# Reading minibinder mutations against a clostridial immunity protein

The target is an Immunity protein 63 domain-containing protein from Clostridia.

Target sequence: MQRNKSNEIARDIIRTAKETFNEKINNITLFNLTDEPYKMFSIKCTIYNYFVLVFNYDRGHFGCNIVCGDDAIALPNDREWDNDCDFAAFWKNVDEQIRLRIPDKYLQAYGWL

Starting binder sequence: MSKTMIVKVKIDGKEREFEVPIPKEDEAYTSKDVKSLDDGLYVSASVYVDSDGYITLVEVQSPKTGELAEKKINEKIN

Structure prediction before any mutation:
């Protein structure tokens, strides 16, 4: 029986993030990658040159948090497990939540409005 | 500079060699824009490591054509 390795799942998530955010995402790292006893990993990235995000995957449950150096900004990040994850829809929803937390003047100054 | 490896992959119509970065010991992914050693074609290279510390995949994408090409590898780095 063939099963996806954790880095294959992470690859799909990273590819989809790059497609969603394009030039707005950078400094992607993948860490805490395990396949035993459970598939788990974390992805850290910078988005809009404004926030650091950490995406966590644990046994099919996943979510995304904002980590700011001096401040922590919580997103609603509870996601139910989803066998047929539509990561594109997930990242689009994250983008909507992120933009609500960035001043419009900042986005406009960078040409992202 | 960190460690690198040479990979040969077919992209934009022919086999090309690229010198791609090897991820740091505690990371399972790295990417860098690199030029072909053959003819200087510029691509975005991504290198993936599995949970056992093996490089399992190198992806290159041509900004010229948009083609995404992959090379499966099984090389230990940790």
């Amino acid at each position: 029986m063939q099963r996806n390795k954790s880095n294959e799942i992470a690859r799909d998530i990273i590819r989809t993030a790059k497609e969603t955010f394009n030039e707005k995402i950078n400094n992607i790292t993948l860490f805490n990658l395990t396949d035993e006893p459970y598939k788990m990993f974390s992805i850290k990235c910078t988005i809009y040159n404004y926030f650091v995000l950490v995406f966590n995957y644990d046994r099919g449950h996943f979510g995304c948090n904002i980590v700011c150096g001096d401040d922590a900004i919580a997103l609603p990040n509870d996601r139910e497990w989803d066998n047929d994850c539509d990561f594109a829809a997930f990242w689009k929803n994250v983008d909507e939540q992120i933009r609500l937390r960035i001043p419009d003047k900042y986005l406009q100054a960078y040409g992202w409005l | 500079m960190s460690k690198t490896m040479i990979v040969k992959v077919k992209i934009d119509g022919k086999e090309r060699e690229f010198e791609v970065p090897i991820p740091k010991e505690d990371e399972a992914y790295t990417s860098k824009d690199v030029k072909s050693l053959d003819d200087g074609l510029y691509v975005s290279a991504s290198v993936y490591v599995d949970s056992d510390g093996y490089i399992t995949l190198v992806e290159v994408q041509s900004p010229k054509t948009g083609e995404l090409a992959e090379k499966k590898i099984n090389e230990k780095i940790n």

Every structure and binding outcome here is a computed prediction, not a measurement.

## 1. Y29V

Computed binding goes down sharply with Y29V. In the starting binder, this strand tyrosine rests against target I14, I28 and L30 and hydrogen bonds to target K18. The mutant has no reliably predicted bound position. Valine is hydrophobic, but it is probably too short to cover that patch, and it has no hydroxyl to offer the lysine. Y29 stays.

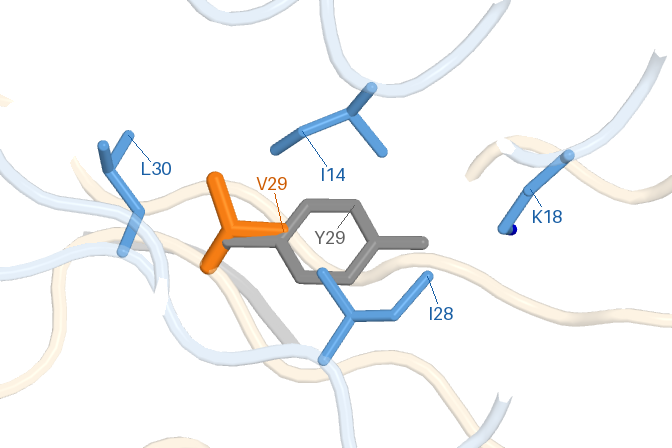
Y29V, with the old side chain in gray, the new one in orange, and target I14, K18, I28 and L30 in blue. Dashes in these pictures mark polar contacts in a single prediction; some don't hold up in repeat predictions, and the text doesn't count them.

## 2. E27K

The charge reversal E27K is computed to be strongly unfavorable. Binder E27 sits in a loop against target T29, and with lysine there the docking becomes uncertain. Charge may matter, although a contact with neutral threonine doesn't show why. The starting sequence remains the working design.

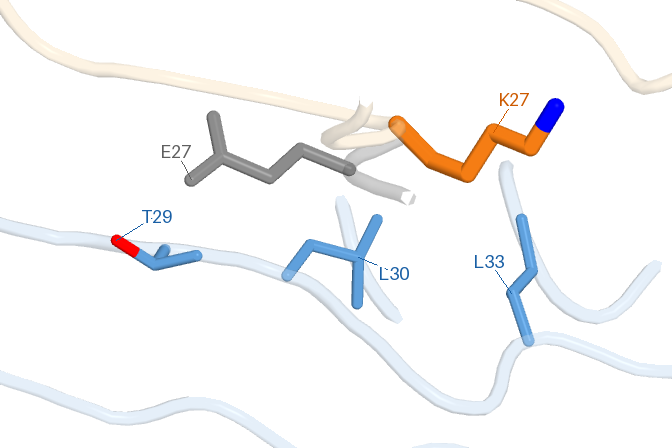
E27K beside target T29, L30 and L33.

## 3. E70Y

E70Y leaves computed binding about level and is not kept. The glutamate, on a binder strand, forms a salt bridge with target R15, whereas tyrosine finds no lasting partner.

The binder also shifts. Its Y29, T30 and S31 gain hydrogen bonds to target L30, I28 and K18, respectively, while its V49, D50 and S51 lose contacts with target N7, K5 and L33. These gains and losses may roughly cancel.

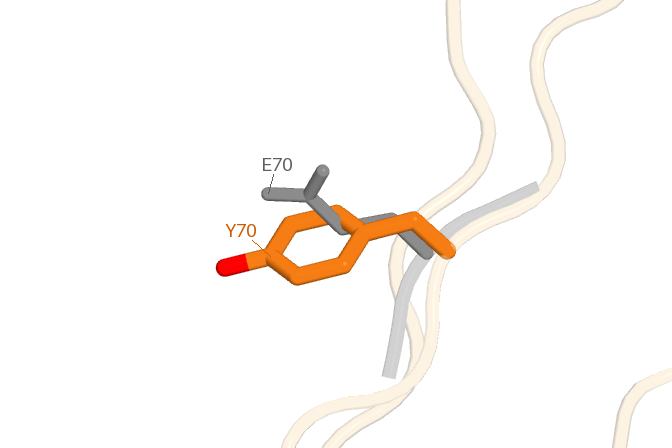
E70Y, with the old binder overlaid on the new pose and no target residue near enough to draw.

## 4. A28M, S51V and T56L

Together, A28M, S51V and T56L send computed binding far down. In the working design, binder A28 pairs backbones with target L30 and nestles against L30 and L33. Binder S51, in a loop, and T56, on a strand, hydrogen bond to target D35 and N7, respectively.

The mutant cannot be placed with confidence. Crowding at position 28 and the loss of two hydroxyls are both plausible causes, but they can't be separated here. All three mutations are dropped.

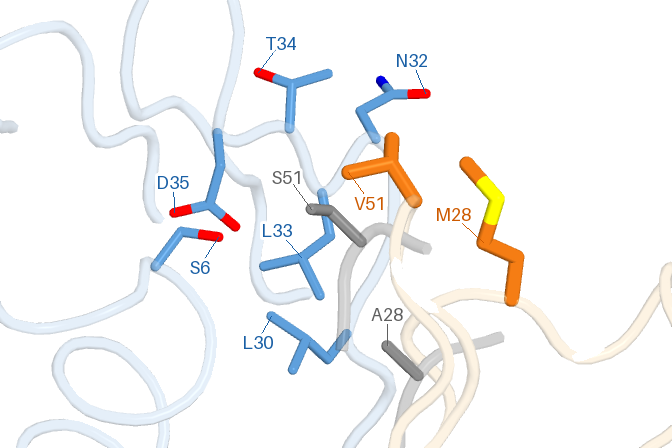
A28M and S51V overlaid on the earlier pose, near target S6, L30, N32, L33, T34 and D35.

## 5. E27L

E27L is computed to be unfavorable, so E27 stays. Leucine might seem able to replace the glutamate's contact with target T29, yet no dependable complex emerges. Removing the charge costs less than reversing it, which suggests that this loop position prefers an acidic side chain.

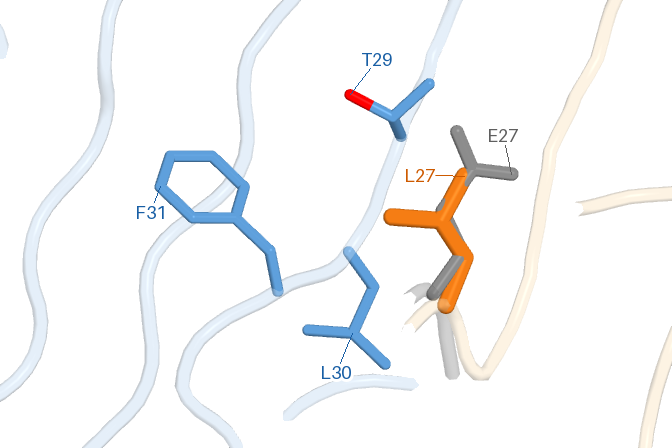
E27L with target T29, L30 and F31.

## 6. S2R

With S2R, computed binding goes up a great deal, and this mutant becomes the working design. The serine, in the binder's N-terminal loop, has no consistent target contact, and the arginine only grazes target T29.

The binder repositions, however. Its D26 and Y29 gain backbone hydrogen bonds with target N32 and L30, and its T30 bonds to the backbone of target I28. Binder V49, D50 and S51 give up contacts with target N7, K5 and L33. Better pairing along the target strand may help, but E70Y causes a similar shift without benefit, so the contacts explain the gain only partly.

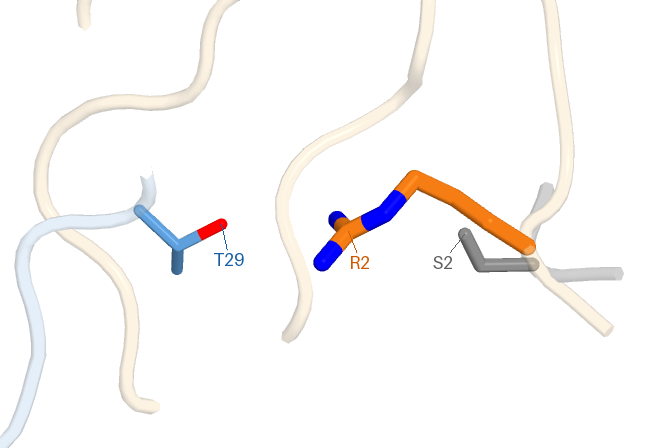
S2R near target T29, with the old binder overlaid on the new pose.

## 7. E27R, A28L and S31R

The combination of E27R, A28L and S31R is computed to be highly unfavorable and is discarded. Beforehand, binder E27 touches target T29, while binder A28 pairs backbones with target L30, and binder S31 does so with target N27 and I28. Afterward, the binding mode is unresolved. Bulkier side chains could disturb this pairing, and the added positive charge could be unwelcome near target K18, but no one mutation can be blamed.

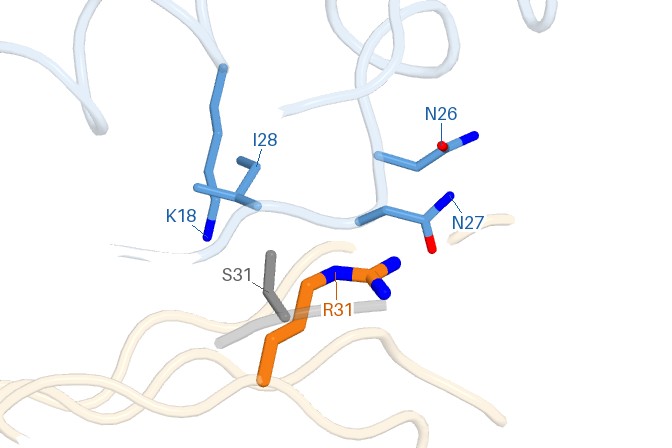
S31R among target K18, N26, N27 and I28.

## 8. Y29H

Y29H takes computed binding down steeply. Histidine still contacts target I14 and L30 and keeps the backbone bond with L30, but it loses tyrosine's contact with target I28 and hydrogen bond to K18. Binder S31 picks up both partners, evidently without compensating, and binder T30 loses a hydrogen bond to target T29.

Taken with Y29V, this suggests that the site needs tyrosine's reach, its hydroxyl or both. The working design keeps Y29.

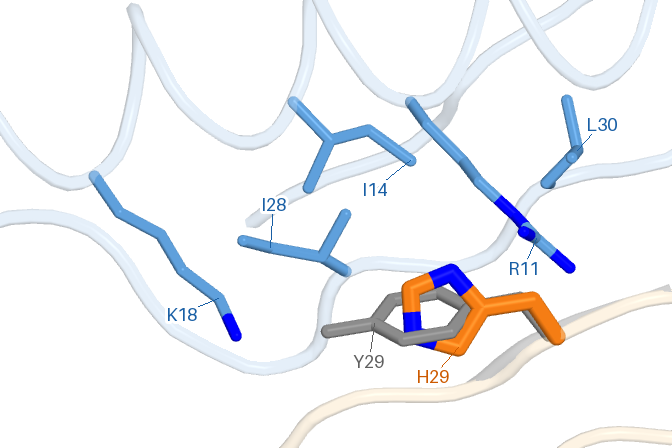
Y29H surrounded by target R11, I14, K18, I28 and L30.

## 9. S31V

S31V is computed to be very unfavorable and is not carried forward. The binder's serine makes backbone hydrogen bonds with target N27 and I28, while the valine mutant has no convincing docked arrangement. Valine has the same backbone groups, so the likely trouble is its branched bulk or missing hydroxyl.

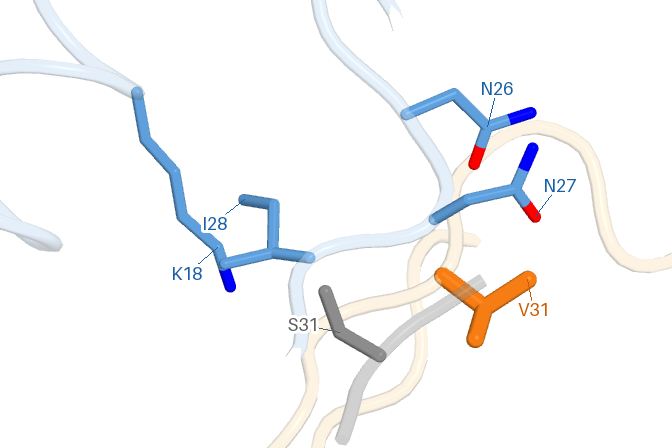
S31V superimposed on the earlier pose, with target K18, N26, N27 and I28.

## 10. Y48E

Computed binding goes up with Y48E, which joins S2R in the working design. The tyrosine, on a binder strand, lies against R11 of a target helix. Glutamate preserves that contact and adds a salt bridge, so charge pairing is a reasonable explanation.

Elsewhere, binder S31 gains a hydrogen bond to target K18 and contact with I28. Binder T30 loses its bonds to target I28 and T29, and binder S46 loses its bond to target K18.

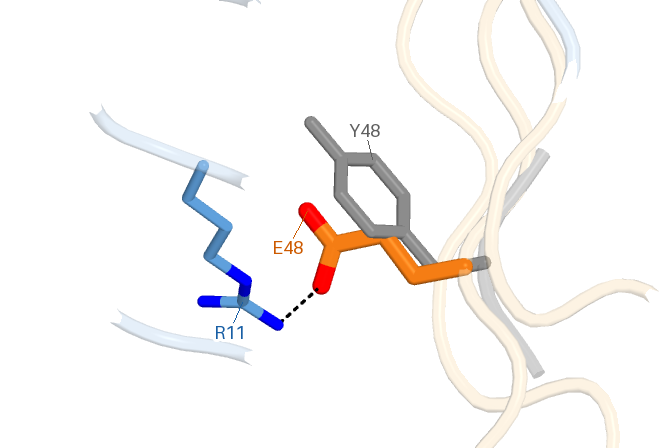
Y48E next to target R11.

## 11. P63F

P63F is computed to be strongly unfavorable, leaving the working design unchanged. This binder loop proline has no regular partner on the target, and the mutant's placement is uncertain, so contacts don't account for the result. Proline restricts the backbone, and replacing it might loosen the loop.

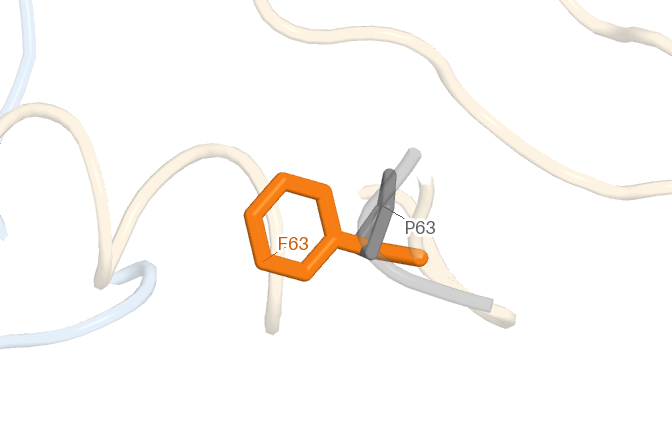
P63F superimposed on the earlier pose, with no target residue within drawing range.

## 12. D26G

After D26G, computed binding goes down by a wide margin, so D26 is retained. This binder loop residue shares a backbone hydrogen bond with target N32, and the mutant yields no trustworthy complex. Glycine could make the same bond in principle, but its flexibility may leave the loop poorly organized.

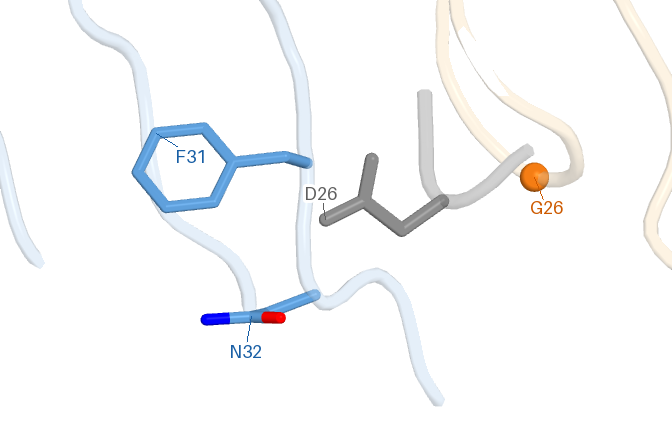
D26G alongside target F31 and N32.

## 13. A28W

A28W is computed to be highly unfavorable and is set aside. Like the binder's alanine, tryptophan pairs backbones with target L30 and lies against L30 and L33. The unchanged partners don't explain the drop, though such a large ring may fit poorly where the two strands meet.

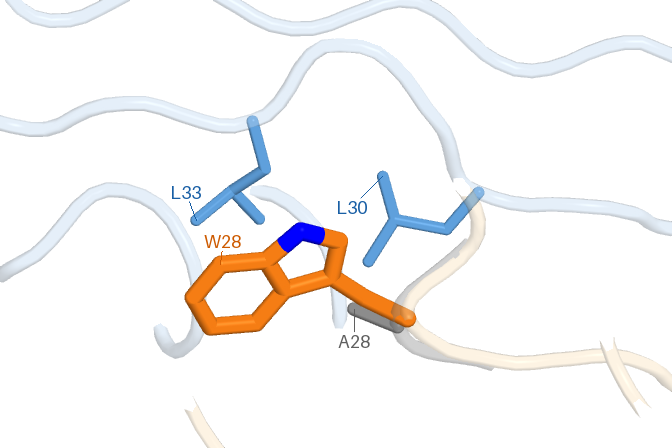
A28W against target L30 and L33.

## 14. D26L

Computed binding goes down heavily for D26L, and D26 again stays. Where aspartate has its backbone bond to target N32, the leucine mutant has no well-defined interface. Since both a smaller residue and a hydrophobic one fare badly, aspartate's short, charged side chain may help shape this binder loop.

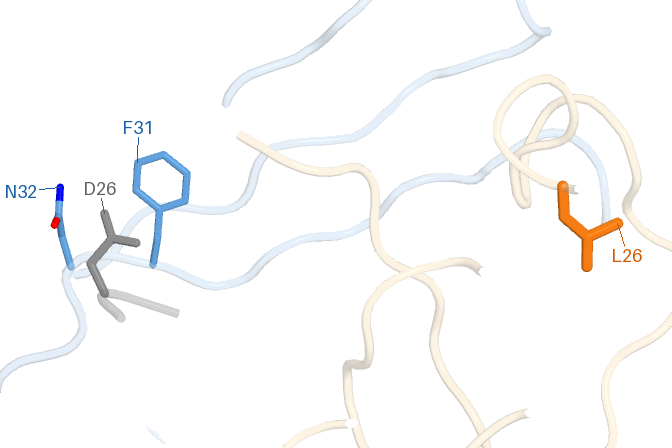
D26L overlaid on the earlier pose, near target F31 and N32.

## 15. K32F, D33N and P63F

As a set, K32F, D33N and P63F are computed to be favorable, and all three enter the working design. On the binder's pairing strand, K32 only brushes target N26 and N27, whereas F32 settles against N27. Binder N33 keeps the aspartate's contacts with target N26 and adds hydrogen bonds to the backbone of target E23 and I25. Asparagine's amide can donate such bonds, which a charged aspartate cannot.

Binder F63 now rests on target N22 and E23, although binder D26 loses its bond to target N32. Because P63F alone is strongly unfavorable, its effect may depend on the other two mutations, or they may simply outweigh its cost.

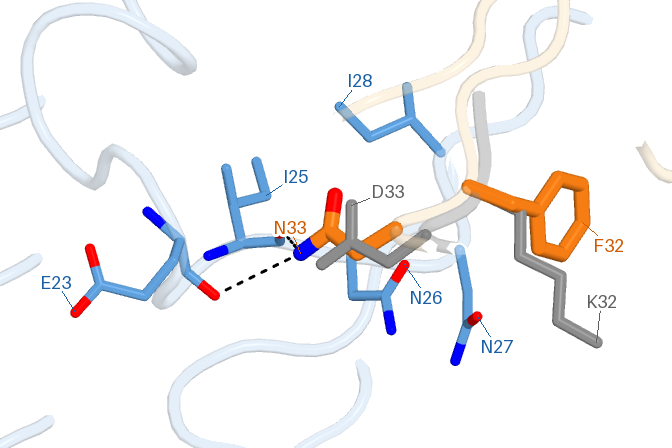
D33N and K32F with target E23, I25, N26, N27 and I28.

## 16. R2S, A28M and F63S

Combining R2S, A28M and F63S drives computed binding far down, and none is kept. The two serines lose the light touch of binder R2 on target T29 and the contacts of binder F63 with target N22 and E23. Binder M28 retains alanine's contacts with target L30 and also reaches L33, while binder S44 gains a hydrogen bond to target K18.

Earlier mutants make both the loss of R2 and the bulk at position 28 suspect, but this one isolates neither.

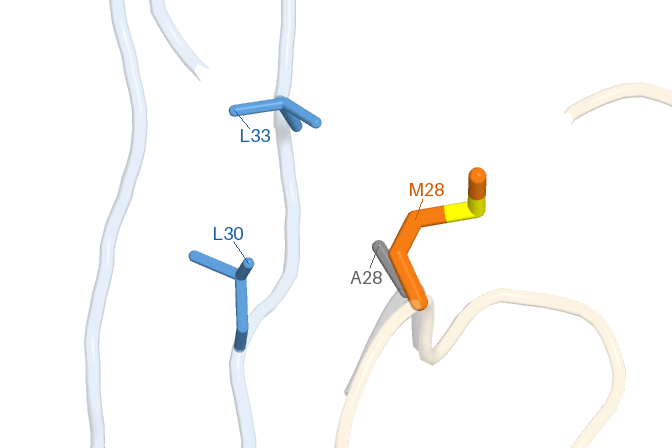
A28M beside target L30 and L33.

## The best design and what the target wants

Mutant 15, which carries S2R, K32F, D33N, Y48E and P63F, ranks highest. Its computed binding is far above that of the start, and its interface is predicted with confidence.

Final binder sequence: MRKTMIVKVKIDGKEREFEVPIPKEDEAYTSFNVKSLDDGLYVSASVEVDSDGYITLVEVQSFKTGELAEKKINEKIN

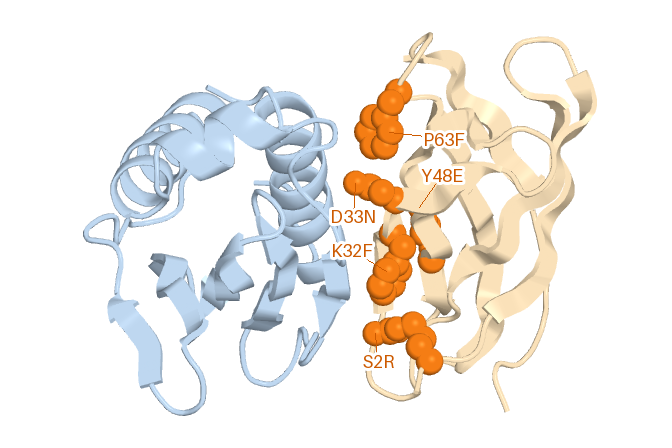
The final complex, with the target in pale blue, the binder in pale orange and side chains that differ from the start as orange spheres.

The predictions favor a binder strand, positions 28 to 33, that hydrogen bonds along target N26 to L30. On it, they prefer a small alanine at 28, a tyrosine at 29 to span target I14, I28 and L30 and reach K18, and a small, polar serine at 31. Binder F32, N33 and F63 are favored as a group against the target loop from N22 to N27. Glutamate at binder position 48 complements target R11, and arginine at position 2 is strongly favored despite little direct contact.

The predictions disfavor shrinking binder Y29, adding bulk at 28 or 31, replacing the acidic loop residues D26 and E27, and introducing P63F by itself.